Mutations in a minibinder against a halobacterial gamma-glutamylcyclotransferase

The target is gamma-glutamylcyclotransferase from Halobacteria, possibly one domain of the protein.

Target sequence: MTDRPRLAVIVYGSFLHPDDLAELFDDVPSRVVPVEVRGFGRLFNQEASWRETNGDRKAVLNVTPASDEWFNGILVVDLSREEFREFRERERGYRLIEVGFDAIESYDRSTIETDLTVDEPNIESQDLVLTTTGLKTRNSIDPIDSYVDLCYDGASQWGAEFLHDFLRTTKLSTGESLESYVSE

Starting binder sequence: KKPEIVKIGGNYHIYAEAKNSKGEIVIFPIIARSAKSLKFILEILKESYSDEKNAVKVLDEYIEAAKKKL

A model of the two together, with the target as the first chain:
């Protein structure tokens, strides 16, 4: 009834683009924080839904616990109950996983390059922070190339350093870095 | 079916999916860092589905199971 934590989510793939965030969340510039998340690795090993591939077995992005890895993403603060329900519906095929406050570090504002006027809301130790981790992972599965392009474009909206971090912290299911893959 | 919360490596897991009589998913896989965090997640879900009485009943069962882990 009275005292519960604010709910926040970290997105790390197709929702990295501010326009895509705005389809789900109101007032994006005032509610987002570019972050680094320790203890998880990002990779293209989540089998895409049948509709996205029309039956072909292809991958979209996932993060999984991995003690020596990290990824970057966008933290959205203070979800309403309606936003949380919609987020969950959009993330069918994933489980929700709590991210510890001590695993999260904000980017230095000077390193973020964006057209948005970001208000840089505070992340607090009592916040309940969630991200998504895939239910249908595969060890040998090719990514959807148009989805790779979508995520690349989304990451680029936050500047060259954020994009570089996205590329060097993301792998294919084979272990190849996304940075190498997109250079080919 | 009896609600089940499994503790593994310091985290609290729901592995199950549960649907109401209309086939809508009301419980889904969650990994929380504490029983308290899991309870809060379930309570927010309950508020999100407050207009769906069967969902509320299922979520209340999981909320009670989480409370027993506190």
């Amino acid at each position: 009834m009275t005292d519960r934590p604010r709910l926040a989510v970290i997105v790390y793939g197709s929702f990295l683009h501010p326009d895509d965030l705005a389809e789900l969340f109101d007032d994006v510039p005032s509610r987002v924080v570019p972050v680094e998340v320790r203890g998880f690795g990002r990779l293209f090993n989540q089998e895409a839904s049948w509709r996205e591939t029309n039956g072909d077995r292809k991958a979209v992005l996932n993060v999984t616990p991995a003690s020596d890895e990290w990824f970057n993403g966008i933290l959205v603060v203070d979800l309403s109950r309606e936003e949380f329900r919609e987020f969950r519906e959009r993330e069918r095929g994933y489980r929700l996983i709590e991210v510890g406050f001590d695993a999260i570090e904000s980017y230095d504002r000077s390193t973020i390059e964006t057209d948005l006027t970001v208000d840089e809301p505070n992340i607090e130790s009592q916040d309940l922070v969630l991200t998504t981790t895939g239910l249908k992972t595969r060890n040998s599965i090719d990514p959807i190339d148009s989805y790779v392009d979508l995520c690349y474009d989304g990451a680029s909206q936050w500047g060259a350093e954020f994009l570089h971090d996205f590329l060097r912290t993301t792998k294919l299911s084979t272990g190849e870095s996304l940075e190498s893959y997109v250079s080919e | 079916k009896k609600p089940e919360i499994v503790k593994i490596g310091g985290n609290y897991h729901i592995y199950a999916e549960a649907k109401n009589s209309k086939g809508e998913i009301v419980i889904f896989p969650i990994i929380a860092r504490s029983a308290k965090s899991l309870k809060f997640i379930l309570e927010i879900l309950k508020e999100s589905y407050s207009d769906e009485k069967n969902a509320v009943k299922v979520l209340d069962e999981y909320i009670e199971a989480a409370k027993k882990k506190l």

All structures and outcomes described here come from computation, and no affinity has been measured.

The first variant mutates the binder's Asp51 to Glu, at a loop position with no steady target contact. Predicted affinity is essentially unchanged. Glu51 finds no lasting partner either, so extending the acid appears to add nothing. The starting design remains the baseline.

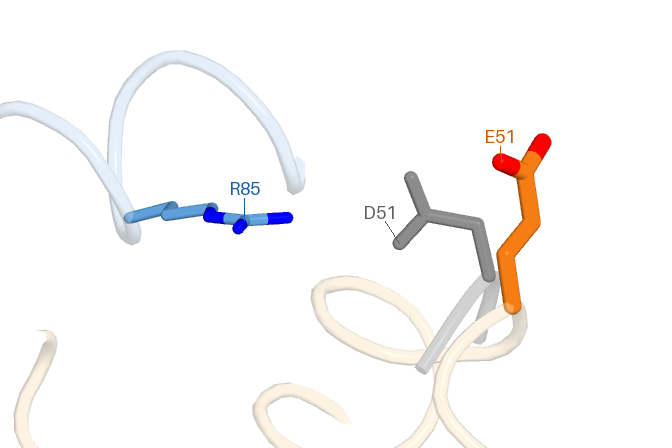
Asp51 to Glu is shown near the target's Arg85, with the old side chain in gray, the new one in orange and target residues in blue. Only one of the repeated predictions is pictured each time, with dashes for its possible hydrogen bonds; the discussion ignores those that don't recur across predictions.

Next door, the binder's Glu52 forms a salt bridge with the target's Arg85. Mutating Glu52 to Ser leaves predicted affinity level. The bridge disappears, while the binder's Tyr49 gains a hydrogen bond to the target's Glu89. Either the bridge contributes little or the new bond compensates. The baseline stands.

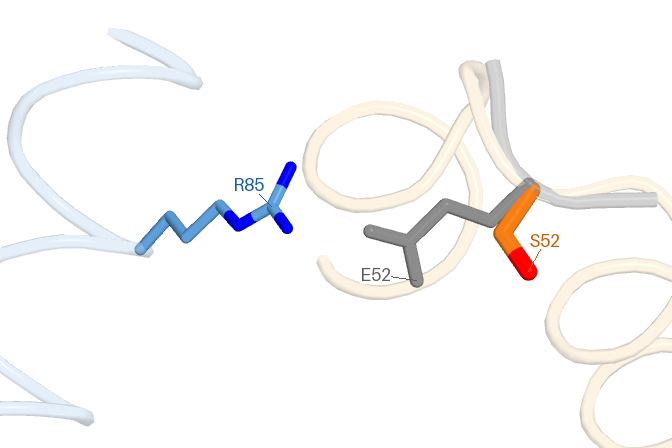
Glu52 to Ser is shown with the target's Arg85.

Ile31 to Met, Arg33 to Val and Glu47 to Val enter the binder together. Ile31, in the third strand, packs against the target's Arg95 and Ile97 and pairs its backbone with Leu96 and Glu98. Arg33, in the following loop, lies against the target's Glu98 and Gly100, and Glu47, in the first helix, forms a salt bridge with the target's Arg4. Predicted affinity falls sharply, and the variant is dropped. Its position on the target is too uncertain to read contacts from, and no single mutation can be blamed.

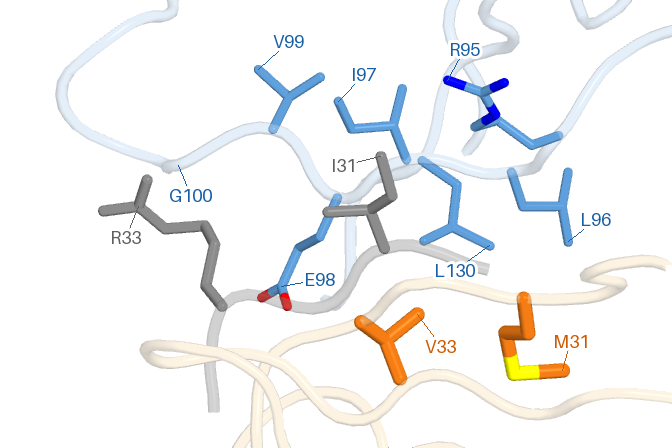
Ile31 to Met and Arg33 to Val are laid onto the earlier design's pose, beside the target's Arg95 through Gly100.

Another variant combines Arg33 to Glu, Ser34 to Thr and Phe40 to Glu. Besides Arg33, this involves a loop serine that grazes the target's Glu98 and a helix phenylalanine resting on the target's Pro5. Predicted affinity holds steady, as does the baseline. Glu33 keeps the backbone hydrogen bond to the target's Glu98 but brings like charges together, and Thr34 stays peripheral. Glu40 still meets the target's Pro5 and adds a salt bridge to Arg4, so gains and penalties may cancel.

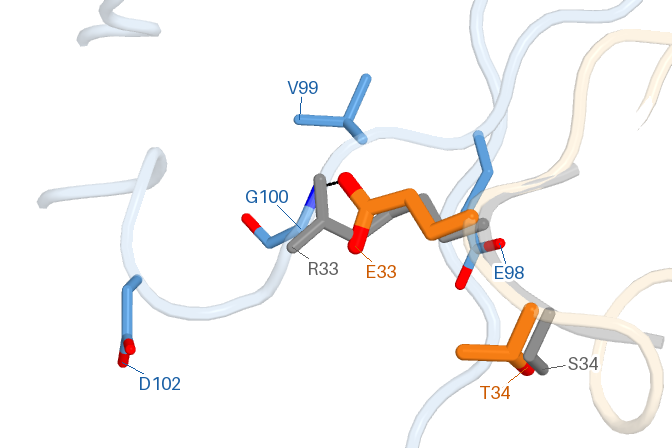
Arg33 to Glu and Ser34 to Thr are shown near the target's Glu98, Val99 and Gly100.

The binder next takes Gly9 to Asp, Arg33 to Lys and Ser37 to Thr. Gly9 has no steady contact, whereas Arg33 and the helix residue Ser37 both hydrogen-bond to the target's Glu98. Predicted affinity barely moves, and the mutations are not kept. Asp9 stays out of the interface, Lys33 preserves the backbone bond, and Thr37 packs against Glu98 without bonding to it. The serine's hydrogen bond seems replaceable in this setting.

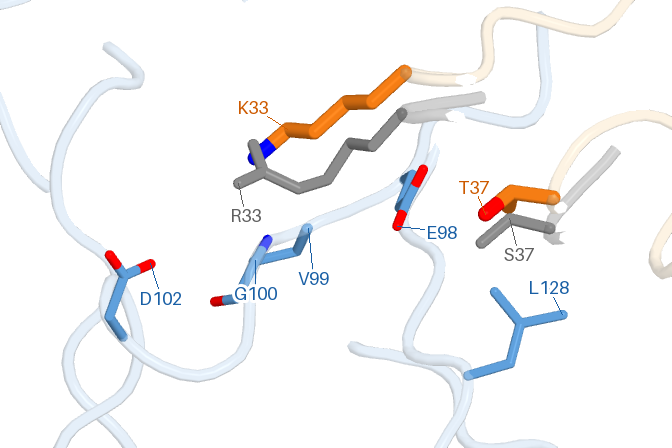
Arg33 to Lys and Ser37 to Thr are shown around the target's Glu98, Gly100 and Leu128.

Glu47 to Asp shortens the binder's partner for the target's Arg4. There is no appreciable change in predicted affinity or any change of baseline. The salt bridge survives, probably because the long, flexible arginine can reach either acid.

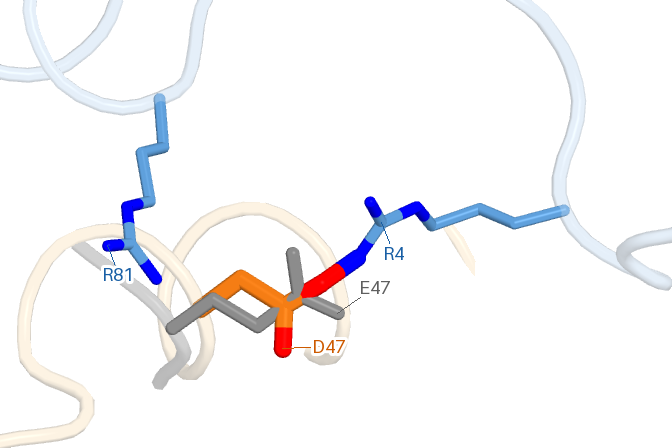
Glu47 to Asp is shown with the target's Arg4 and Arg81.

Ser34 to Thr now accompanies Ile44 to Tyr and Tyr49 to Val. Ser34 skims the target's Glu98. In the binder's first helix, Ile44 packs against the target's Arg4, Leu7 and Phe84, and Tyr49 against Arg85. Predicted affinity stays about the same, so the baseline is retained. Tyr44 keeps the old packing, reaches the target's Leu128 and hydrogen-bonds to the backbone of Pro5 and Leu7. Thr34 remains marginal, and Val49 only brushes the target's Arg88. Added contact at one position may offset the loss at another.

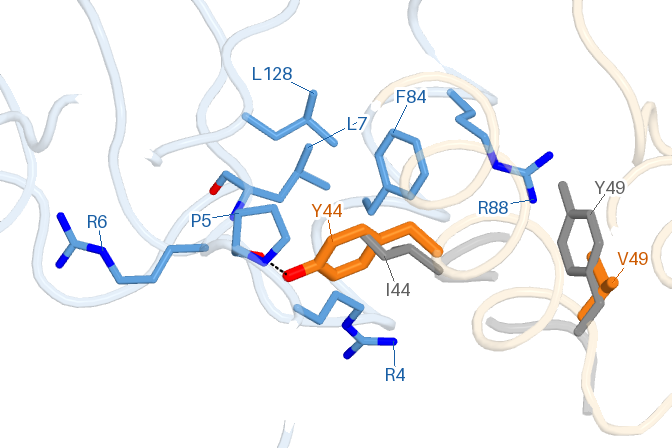
Ile44 to Tyr and Tyr49 to Val are shown among the target's Arg4, Pro5, Leu7, Phe84 and Arg88.

Pro29 to Trp, Ile31 to Asp and Ser37 to Glu alter the binder's contacts along the target's strand. Pro29 packs against the target's Arg95 and Leu135, Ile31 against Arg95 and Ile97, and Ser37 bonds to Glu98. The result is a tie in predicted affinity, and the baseline stays. Trp29 and Asp31 preserve the backbone pairing, and Asp31 gains a salt bridge to the target's Arg95, while Glu37 sits close to the like-charged Glu98. Pairing through the backbone plausibly explains how such different side chains can be accommodated.

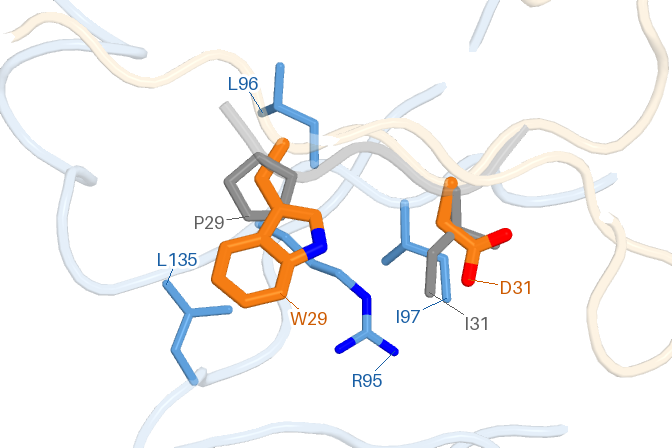
Ile31 to Asp and Pro29 to Trp are shown against the target's Arg95, Leu96, Ile97 and Leu135.

The binder's Ile41 points from the first helix toward the target's Leu128 and Leu130. With Ile41 to Val, predicted affinity is unaltered. Valine still meets both leucines, suggesting that isoleucine's extra carbon is dispensable. The baseline keeps Ile41.

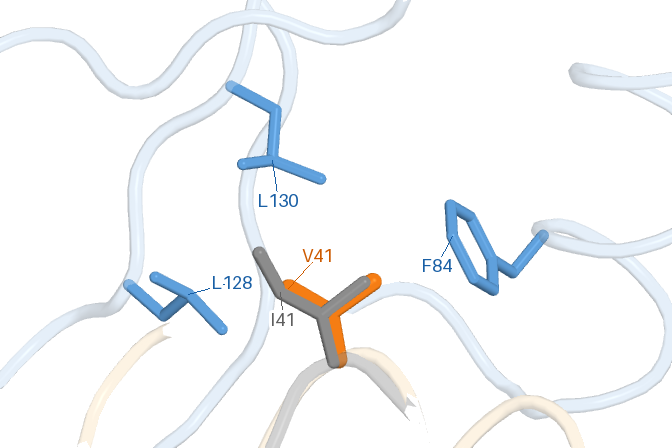
Ile41 to Val is shown with the target's Phe84, Leu128 and Leu130.

Ala32 to Asn, Ile44 to Phe and Leu45 to Val form the next binder variant. Ala32, in the third strand, hardly reaches the target's Glu98, while Ile44 and Leu45 both pack against the target's Phe84. A large fall in predicted affinity rules the variant out. Asn32 hydrogen-bonds to Glu98, and Val45 still touches Phe84. Phe44 keeps the target's Leu7 and Phe84 but exchanges Arg4 for Ser80 and Arg81. These contacts do not explain the loss, and the earlier tolerance of Tyr44 argues against ring size alone.

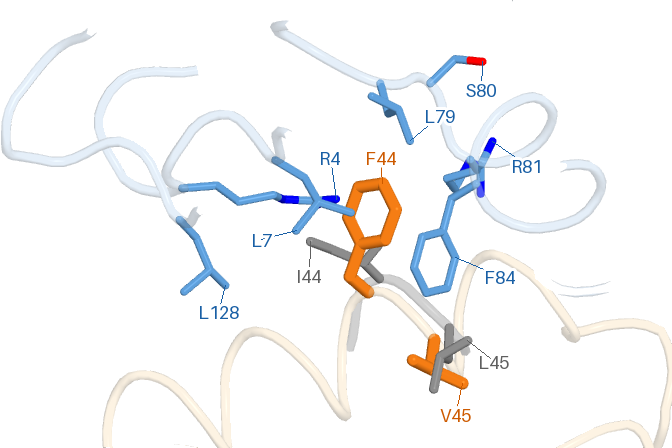
Ile44 to Phe and Leu45 to Val are shown near the target's Leu7, Ser80, Arg81 and Phe84.

Ile31 to Tyr puts an aromatic ring on the binder where it packs against the target's Arg95 and Ile97. Predicted affinity falls, and Ile31 is retained. Tyrosine keeps that packing and the backbone pairing, but elsewhere the binder's Phe28, Ile44 and Ser48 lose packing against the target's Leu96, Arg4 and Arg85, respectively. The ring may shift the binder's seating, although the same losses occur in a neutral variant, so the cause remains uncertain.

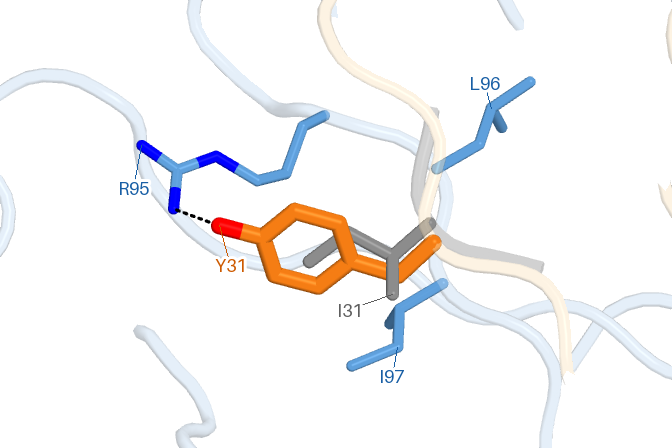
Ile31 to Tyr is shown with the target's Arg95, Leu96 and Ile97.

Glu64 to Gln removes a charge from the binder's second helix, where the residue has no steady target contact. Predicted affinity shows no real response, as might be expected with Gln64 also clear of the target. The mutation is not kept.

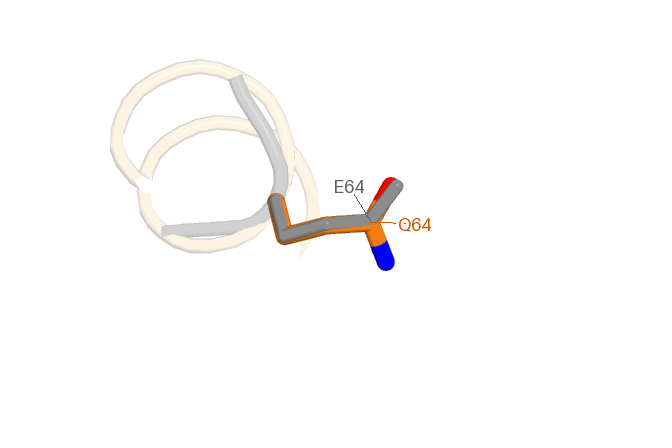
Glu64 to Gln is shown with no target residue close enough to draw.

Leu45 to Ile reshapes a binder side chain lying against the target's Phe84. The variant matches the baseline in predicted affinity and does not replace it. Ile45 maintains the contact, so either hydrophobic isomer seems to suit the ring.

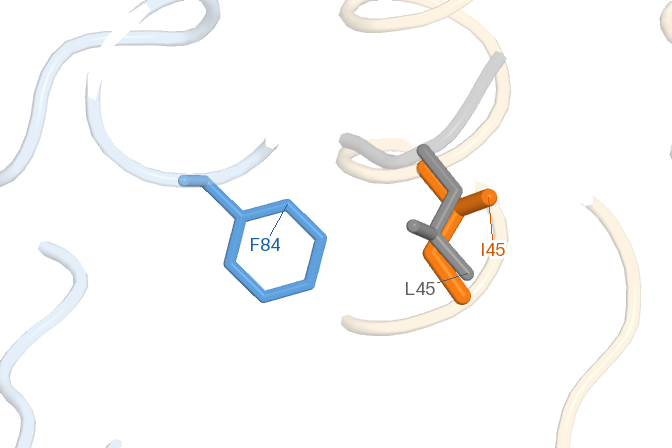
Leu45 to Ile is shown beside the target's Phe84.

Arg33 to Leu is made alone, at the binder loop position that packs against the target's Glu98 and Gly100. Predicted affinity rises, and this variant becomes the baseline. Leu33 keeps its packing and backbone bond with Glu98. Elsewhere, the binder's Ile27, Ile30 and Tyr49 gain contacts with the target's Arg88, Leu96 and Glu89, respectively, while Phe28 loses its packing. Arginine made no salt bridge here, and lysine and glutamate were both tolerated in combinations, so charge seems unimportant. A shorter nonpolar side chain may let the strand settle better.

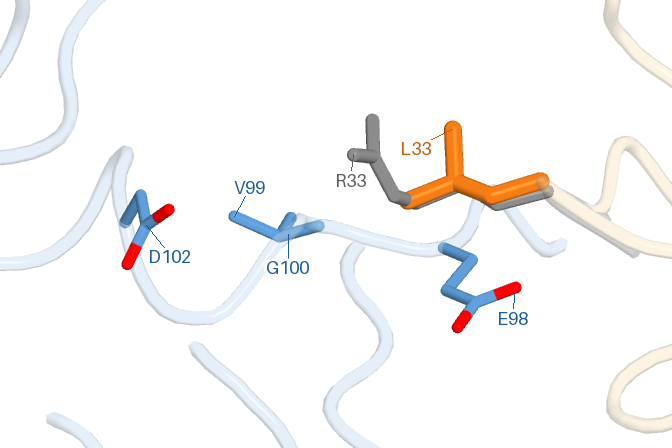
Arg33 to Leu is shown with the target's Glu98, Val99, Gly100 and Asp102.

On this baseline come Ile27 to Ser, Ile41 to Thr and Lys69 to Ala. The binder's Ile27, in the third strand, bonds through its backbone to the target's Arg88, Ile41 packs against the target's Leu128 and Leu130, and Lys69 has no steady contact. The three mutations together raise predicted affinity, and all are carried forward. Ser27 adds a side-chain hydrogen bond to Arg88, Thr41 only lightly touches the leucines and the target's Phe84, and Ala69 remains out of contact. The new bond is a plausible contributor, but no variant isolates it.

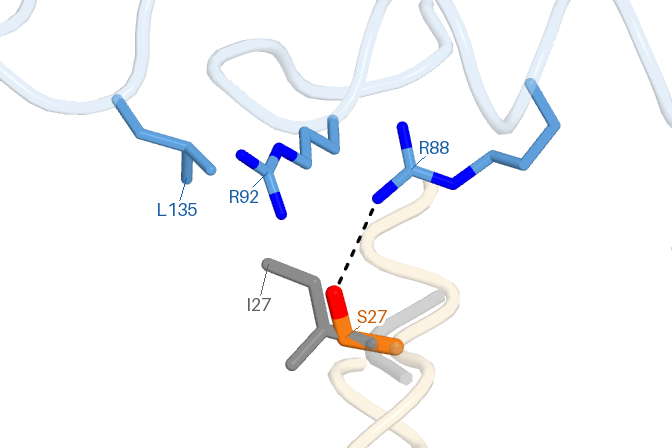
Ile27 to Ser is shown near the target's Arg88, Arg92 and Leu135.

Thr41 to Leu enlarges the binder residue that grazes the target's Phe84, Leu128 and Leu130. Predicted affinity falls steeply, with no reliable placement of the binder, and Thr41 stays. Isoleucine, valine and threonine are all accommodated here, and all branch at the beta carbon. Leucine is the same size as isoleucine but branches farther out, so shape is the likelier problem.

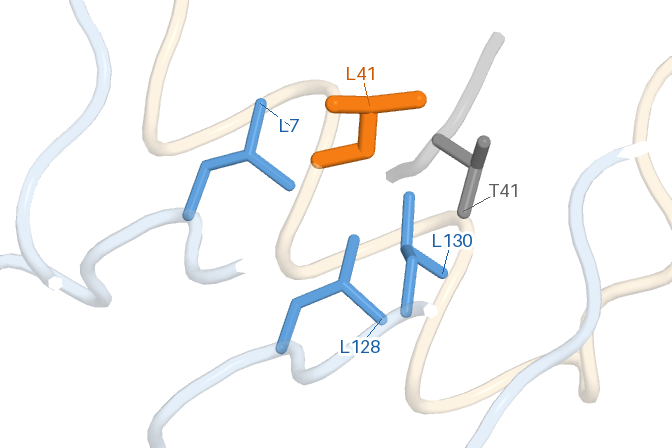
Thr41 to Leu is shown with the target's Leu7, Leu128 and Leu130.

Ile31 to Gln, Leu33 to Tyr and Tyr49 to Arg are combined next. The binder's Ile31 and Leu33 lie along the target's strand, and Tyr49 now packs against the target's Arg85, Arg88 and Glu89, hydrogen-bonding to the glutamate. Predicted affinity falls far below that of the baseline, which is kept. Gln31 bonds to the target's Arg95, Tyr33 reaches Val99, and Arg49 trades its packing for a salt bridge with Glu89. Meanwhile, the binder's Ser27 loses its side-chain bond to Arg88, and Ser48 loses its bonds to the target's Arg81 and Arg85. The new polar contacts apparently fail to compensate, though blame cannot be apportioned.

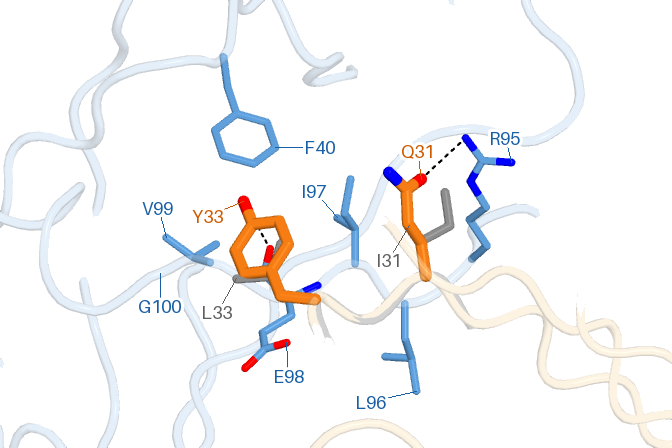
Ile31 to Gln and Leu33 to Tyr are shown along the target's Arg95 through Gly100.

A further binder variant carries Ile30 to Trp, Leu33 to Arg and Asp51 to Trp. Ile30 packs against the target's Leu96, Leu33 against Glu98, and Asp51 has by now acquired a salt bridge with the target's Arg85. The fall in predicted affinity is large, no dependable binding arrangement emerges, and the baseline stands. Arg33 was compatible with the starting complex, which casts suspicion on the bulky tryptophans without proving either responsible.

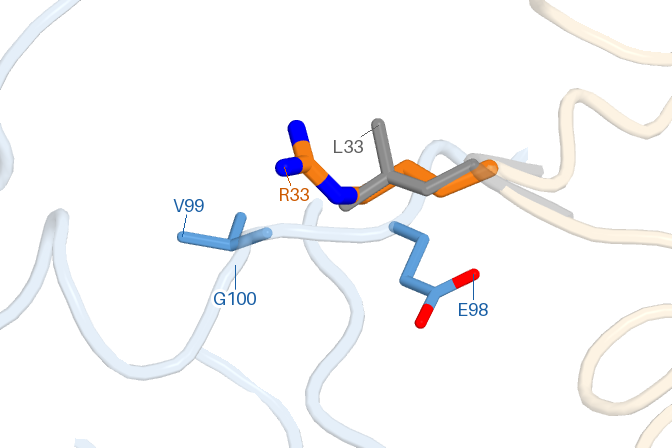
Leu33 to Arg is shown with the target's Glu98, Val99 and Gly100.

The best design overall therefore carries Ile27 to Ser, Arg33 to Leu, Ile41 to Thr and Lys69 to Ala. Its predicted affinity is far above that of the starting binder, and its interface is modelled with confidence.

Final binder sequence: KKPEIVKIGGNYHIYAEAKNSKGEIVSFPIIALSAKSLKFTLEILKESYSDEKNAVKVLDEYIEAAKKAL

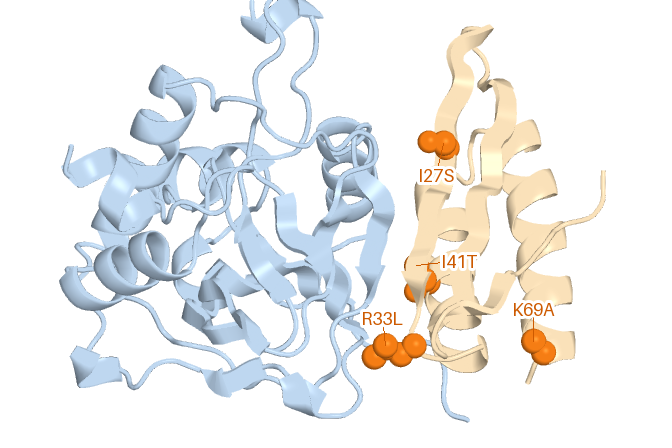
The final complex is shown with the target in pale blue, the binder in pale orange and the side chains that differ from the start as orange spheres.

The predictions favor a binder strand whose residues 29 and 31 pair through the backbone with the target's Leu96 and Glu98. Isoleucine suits binder positions 30 and 31, and leucine is preferred to arginine at 33. Ser27, able to hydrogen-bond to the target's Arg88, belongs to a favored combination.

In the binder's first helix, the predictions favor a beta-branched residue at 41, and Ile44 with leucine or isoleucine at 45 against the target's Phe84. The binder's Ser48 and Tyr49 hold the target's helix from Arg81 to Glu89 through hydrogen bonds and packing. Acids at binder positions 47, 51 and 52 complement the target's Arg4 and Arg85, although the one at 52 was dispensable in the starting design. The clearest things to avoid are leucine at 41 and tyrosine at 31. Multiple mutations that exchange established packing for bulk or polar contacts also call for caution, since extra contacts do not reliably raise predicted affinity.